User: The target is glutathione-specific gamma-glutamylcyclotransferase from Alphaproteobacteria.

Target sequence: MNNHISNNIISNWVFAYGSLMWRPNFKYSEMIPAVINGWQRDMCIISIHYRGTSSKPGLVSGLKPGGSCQGRAYKVSDKDLNDVVKYLDARELITNVYTPEYKEIVLKDNRIVKARVYISNVSHKHYVGNISENEKVNFLRQGIGSEGRSIEYLKNIIEQLSKLEIVDQGLIHLLQLCNKP

Starting minibinder: QSLFDLIDELEDMGPELAEAAREMKEILREAESGSGDPSESFFEISEIISDLMDEYGDDPEFLEFAREFREAF

Modelled complex:
Amino acid sequence: MNNHISNNIISNWVFAYGSLMWRPNFKYSEMIPAVINGWQRDMCIISIHYRGTSSKPGLVSGLKPGGSCQGRAYKVSDKDLNDVVKYLDARELITNVYTPEYKEIVLKDNRIVKARVYISNVSHKHYVGNISENEKVNFLRQGIGSEGRSIEYLKNIIEQLSKLEIVDQGLIHLLQLCNKP
Amino acid sequence: QSLFDLIDELEDMGPELAEAAREMKEILREAESGSGDPSESFFEISEIISDLMDEYGDDPEFLEFAREFREAF
Repeated sequence: MNNHISNNIISNWVFAYGSLMWRPNFKYSEMIPAVINGWQRDMCIISIHYRGTSSKPGLVSGLKPGGSCQGRAYKVSDKDLNDVVKYLDARELITNVYTPEYKEIVLKDNRIVKARVYISNVSHKHYVGNISENEKVNFLRQGIGSEGRSIEYLKNIIEQLSKLEIVDQGLIHLLQLCNKP
Repeated sequence: QSLFDLIDELEDMGPELAEAAREMKEILREAESGSGDPSESFFEISEIISDLMDEYGDDPEFLEFAREFREAF
């Protein structure tokens, strides 16, 4: 039932919490900072090619239940909406680790809108949002994939968020743990 | 109609996509030989395609390939 709801286009808004914040690669008519409540950014998705291997997996980011997340909202014009959703679905759904949902977000100007967001598929075997911090540190330290180290991926996200004036305390804490002896 | 035939479409889309196609075929051959876990092999191939979207996501041929791949899996 949730898959049927997730496949319907019911809003012109897209919520970005990762690389789409600094590289959307789609047309939009409005961009504004926003917060989603009940979902938090985390290193909660296994990577076995990009930032790890099958034998030594690493982690990439996802949006998991709990907390809140500062991100960006993009409004897509009616004429572009179908193409943008087609692009985002192709980009985000290929691995099945994310699922599209429409969630309430609060825009910086206090508007409340529903936005398409690609949250973690918490039932997927490559979702690891509920493992301990020590286990996440082990994945991050071991993961080296085609695009480099999993720790460098985490570091880059923190740096890009900082350029957008977002301080993600959870990710910063996780990086500090990775750097301990 | 095979996954190999679908991946072959990438070989004519330039040297980077051709290299990705060769990598994907190697992963599939390992899964077919029984030396790898098929579900991990499909996940790995899916991750390769997802990573390529940053550079090739506005290329209509690549986007069509990705859609066909997703429908086949």

Advisor: All structures and binding outcomes here are computational predictions, not measurements.

User: The binder's E23, in helix 2, hydrogen-bonds to target H49. What does E23K do?

Advisor: The candidate ranks about level with the starting design, which stays. K23 only grazes target H49, and binder E44 loses its contacts with that histidine, so these interactions seem dispensable.

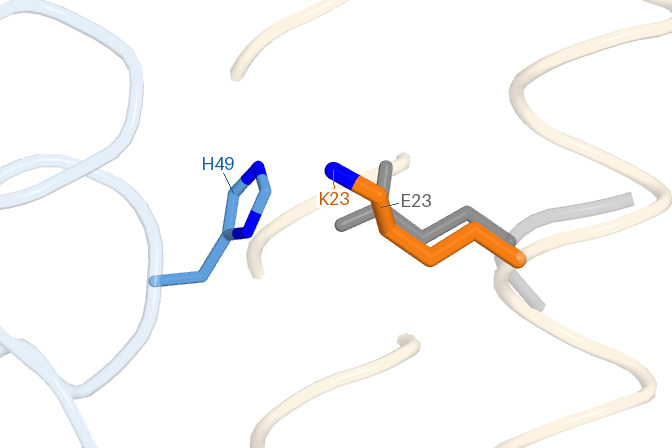
E23K beside target H49, with the old side chain gray, the new one orange and target residues blue. Only one of the repeated predictions is pictured each time, with dashes for its possible hydrogen bonds; a bond that most other predictions lack is treated as absent in the text.

User: In binder helix 3, M53 rests against target A90 and R91. How does M53F fare?

Advisor: It ranks higher and becomes the best design so far. F53 touches the same residues, and its rigid ring may fit that target helix better, although binder S50 and R70 lose hydrogen bonds to the target backbone.

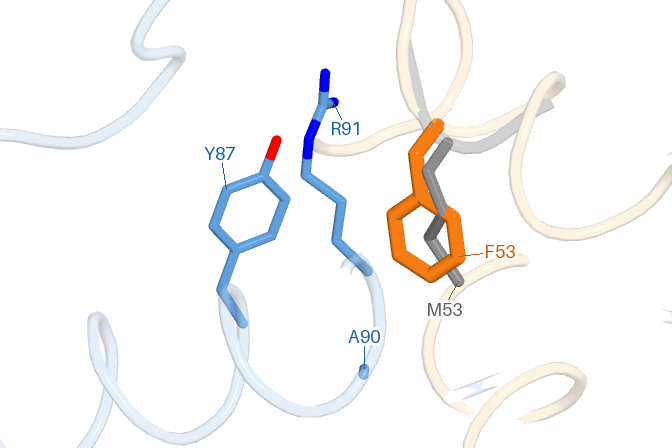
M53F with target Y87, A90 and R91.

User: Binder S50 now just brushes target R91, I94 and T95. What about S50V?

Advisor: This ranks lower than the M53F design and is dropped. V50 is no better engaged, and binder E23 and E47 lose contacts with target H49 and Y50, respectively. Valine may sacrifice the hydroxyl without reaching far enough to pack.

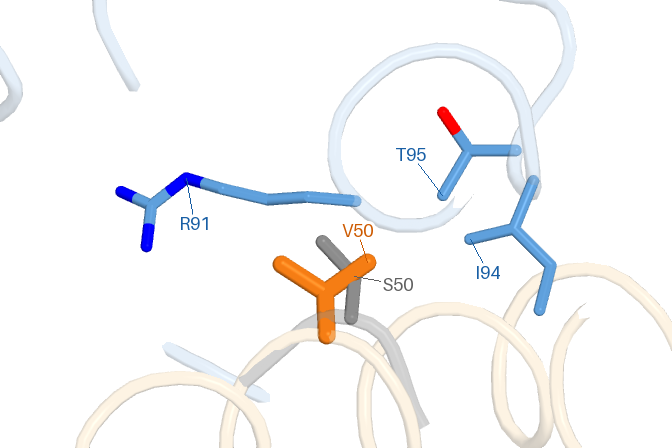
S50V with target R91, I94 and T95.

User: Binder E40 forms a salt bridge with target K125 and a hydrogen bond with H126, while binder I48 touches target H49. And E40K/I48V?

Advisor: The pair ranks far lower. V48 still meets target H49, but K40 loses both polar partners and lies against target I48. Repulsion from K125 is plausible, though the two edits are not separated.

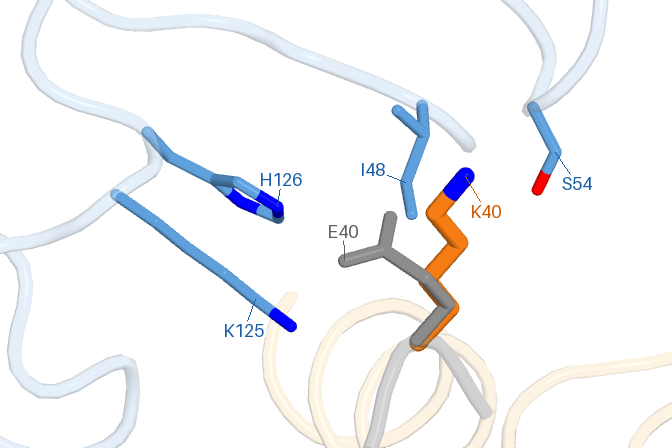
E40K with target I48, S54, K125 and H126.

User: Binder F43 nestles among target I48, T95, V97, H124 and H126. What happens with F43K?

Advisor: It ranks far lower, and the binder cannot be placed reliably. A charged, flexible lysine is probably a poor substitute for a ring in this partly hydrophobic pocket.

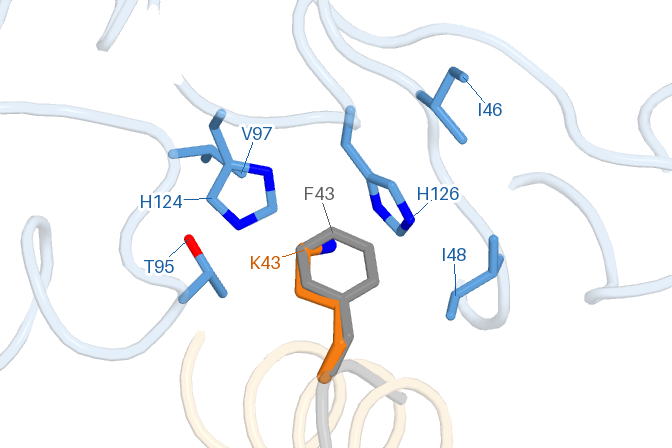
F43K with target I46, I48, T95, V97, H124 and H126.

User: I7L/F43Y changes that same ring, plus a helix 1 residue with no consistent target contact. How does it compare?

Advisor: The ranking hardly moves, so neither edit is kept. L7 makes no lasting contact, while Y43 retains most of the packing and hydrogen-bonds to the backbone of target I46. The aromatic ring appears to be what matters.

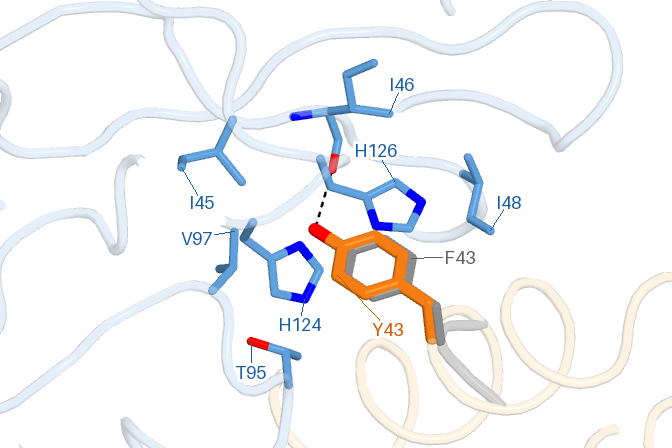
F43Y with target I46, I48, T95, V97, H124 and H126.

User: Binder E44 lies against target I48 and H49. What follows from E44R?

Advisor: The candidate ranks lower. R44 keeps those neighbors, but the binder shifts and its E47 stops packing against target Y50. Arginine's length or positive charge may disturb how the helix sits.

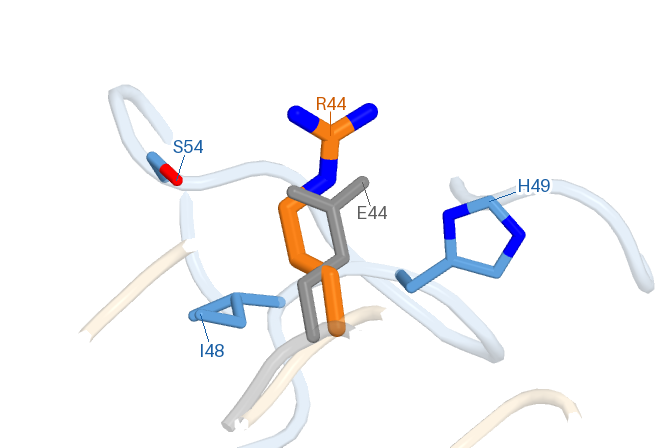
E44R with target I48, H49 and S54.

User: Binder E47 hydrogen-bonds to target S47 and the backbone of target I48, H49 and Y50, and binder I49 touches target I94. What about E47T/I49L?

Advisor: That ranks far lower. L49 still meets I94, whereas T47 only leans on Y50. Threonine is probably too short to hydrogen-bond to the loop, though I49L could contribute to the drop.

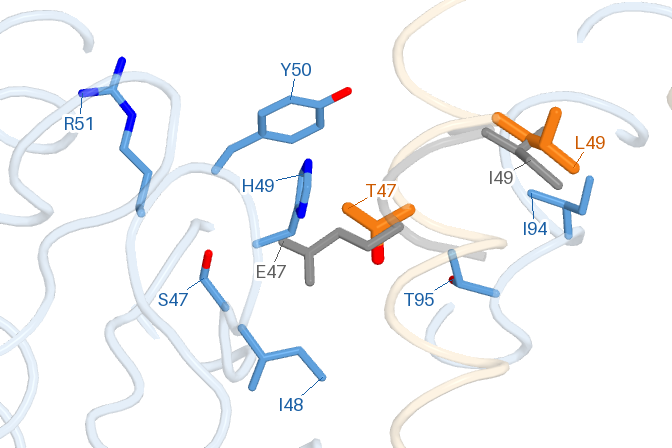
E47T/I49L with target S47, I48, H49, Y50 and I94.

User: Back at binder E44, beside target I48 and H49, what does E44I give?

Advisor: It roughly ties with the best design so far and is not adopted. I44 preserves the packing, while binder E40 trades target K125 and H126 for I48 and S54. Position 44 apparently needs no negative charge.

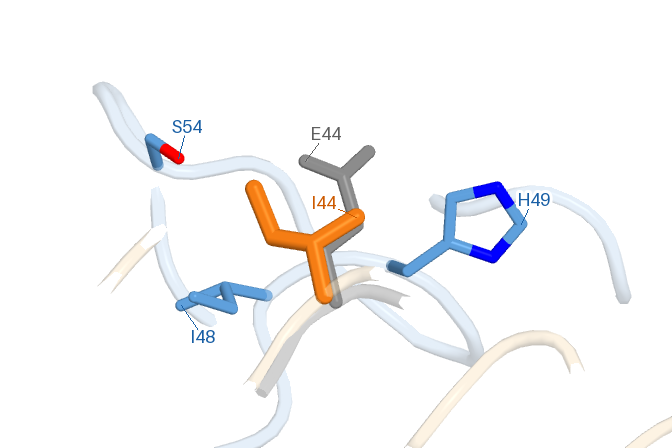
E44I with target I48, H49 and S54.

User: On the binder, S39 hydrogen-bonds to target K125, E47 holds the loop around target H49, and A66 in helix 4 skims target I94. How does S39W/E47Y/A66V do?

Advisor: It ranks far lower, with no dependable model of the complex. Tyrosine may be unable to reproduce glutamate's hydrogen bonds, but any of the three edits could be involved.

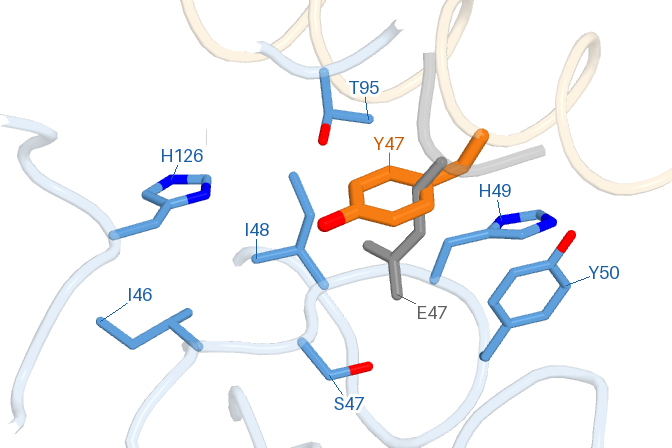
E47Y with target I46, S47, I48, H49 and Y50.

User: E47Y/I48L/D54Q alters that same glutamate, binder I48 against target H49, and binder D54, which salt-bridges to target R91. Where does it land?

Advisor: This candidate also ranks far lower, and its placement is uncertain. Sharing E47Y with the previous candidate casts suspicion on the tyrosine without isolating it.

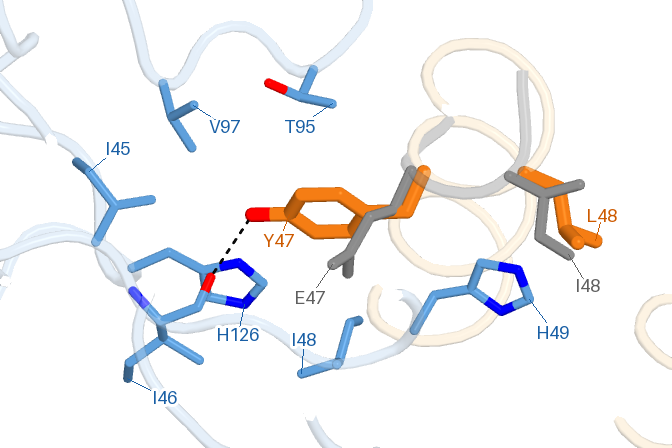
E47Y/I48L with target I46, I48, H49 and T95.

User: What if binder I48, against target H49, is changed alone, as I48L?

Advisor: The rank is essentially unchanged, and isoleucine stays. Leucine makes the same contact, suggesting that the preceding drop owes more to E47Y, D54Q or the combination.

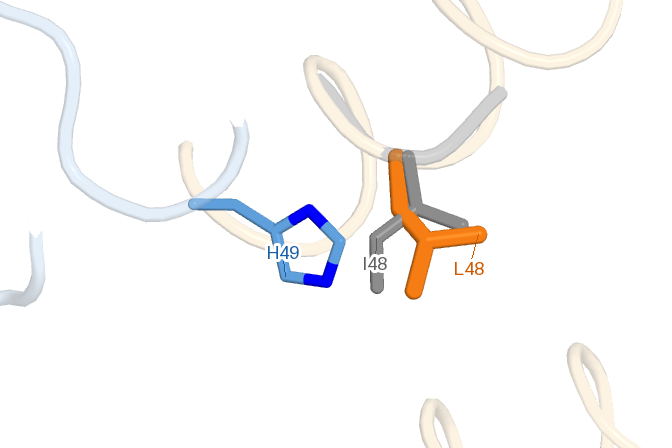
I48L with target H49.

User: Binder E40 pairs with target K125 and H126, F43 fills the pocket by target V97, and F69 touches target I94. What about E40L/F43T/F69Y?

Advisor: Together they rank far lower. L40 swaps its polar bonds for contact with target I48, T43 reaches only target I48 and H126, and Y69 stays on I94. An underfilled pocket is one likely cause, but the effects are entangled.

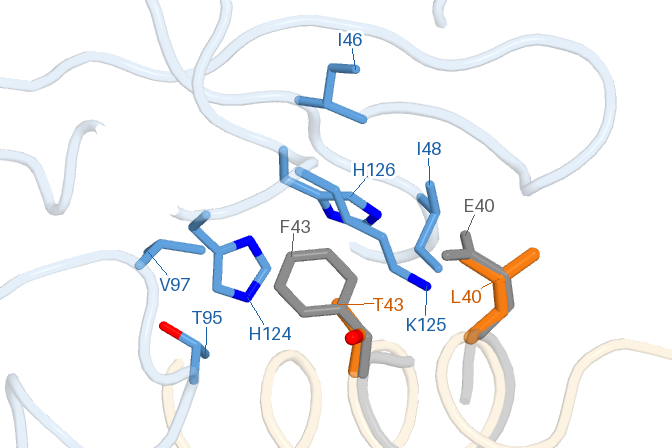
E40L/F43T with target I48, T95, V97, H124, K125 and H126.

User: Binder E47 bonds to the loop around target H49, S50 grazes target R91, I94 and T95, and D51 touches target Y50. How does E47Q/S50F/D51H fare?

Advisor: It ranks higher, and all three edits join M53F in the best design so far. Q47 hydrogen-bonds to the backbone of target I46 and I48. F50 spreads across target R91, E92, I94, T95 and Y98, while H51 keeps target Y50 and hydrogen-bonds to E147. Filling spare room and removing an acid near E147 may both help, with glutamine preserving polar reach, but no single edit can take the credit.

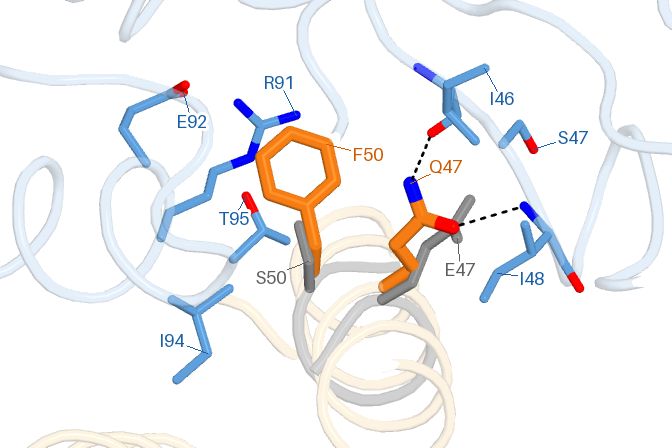
E47Q/S50F with target I46, I48, R91, E92, I94 and T95.

User: Binder F53 now covers target Y87, A90 and R91. What does F53V do?

Advisor: It ranks far lower, so phenylalanine stays. V53 retains Y87 and R91 but loses A90. A short, branched side chain probably covers this helix surface too poorly, and valine is also less favorable within a helix.

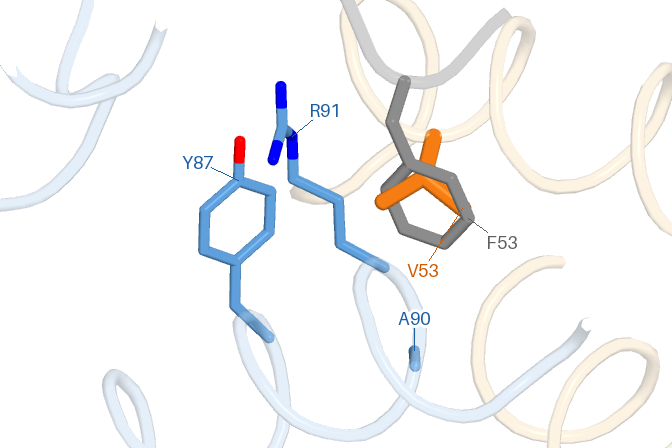
F53V with target Y87, A90 and R91.

User: Binder L63, in helix 4, touches target Y87, and the terminal F73 has no stable target contact. And L63F/F73Q?

Advisor: Ranking higher, this becomes the best design so far. F63 spans target K86, Y87 and A90, Q73 lightly brushes target I94 and N96, and binder D54 gains a backbone hydrogen bond to target N25. Broader packing by F63 is a plausible reason, although neither edit is tested alone.

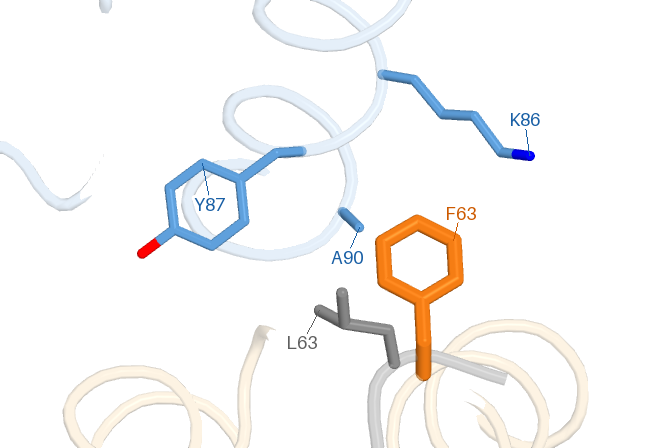
L63F with target K86, Y87 and A90.

User: Binder S39 hydrogen-bonds to target K125. What comes of S39E?

Advisor: It ranks about the same and is left out. E39 forms a salt bridge with K125, which may be worth little more than the hydrogen bond it replaces.

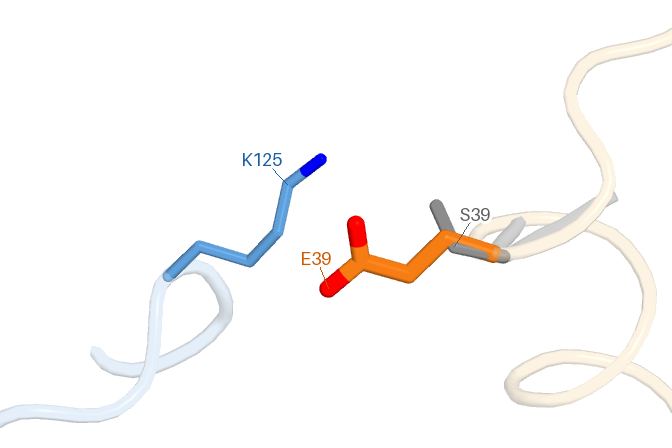
S39E with target K125.

User: Which design is best overall, and what does this target want from a binder?

Advisor: The best carries E47Q/S50F/D51H/M53F/L63F/F73Q. It ranks far higher than the start, with a confidently predicted interface.

Final sequence: QSLFDLIDELEDMGPELAEAAREMKEILREAESGSGDPSESFFEISQIIFHLFDEYGDDPEFFEFAREFREAQ

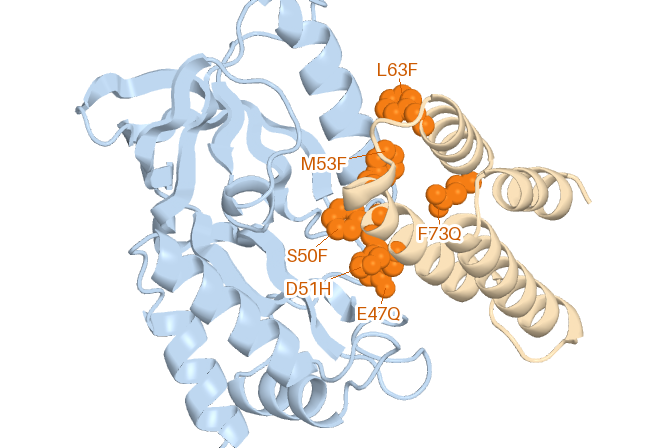
The final complex, with the target pale blue, the binder pale orange and side chains that differ from the start as orange spheres.

The predictions favor an interface carried by binder helix 3 with support from helix 4. Position 43 suits an aromatic ring, in the pocket by target I48, V97 and H126, and position 53 suits phenylalanine, against target A90 and R91. Binder F50 and F63 extend the packing along that target helix, though their support comes from combined edits.

Among the binder's polar positions, the favored designs have glutamate or glutamine at 47 to reach the target backbone, E40 near target K125 and H126, and D54 near target R91. The best also places H51 by target E147. Isoleucine at 44, leucine at 48, lysine at 23 and glutamate at 39 are tolerated without gain.

The predictions disfavor lysine at 43, arginine at 44 and valine at 50 or 53. Less certainly, because they appear only in combinations, they also argue against threonine at 43, threonine or tyrosine at 47, and lysine or leucine at 40.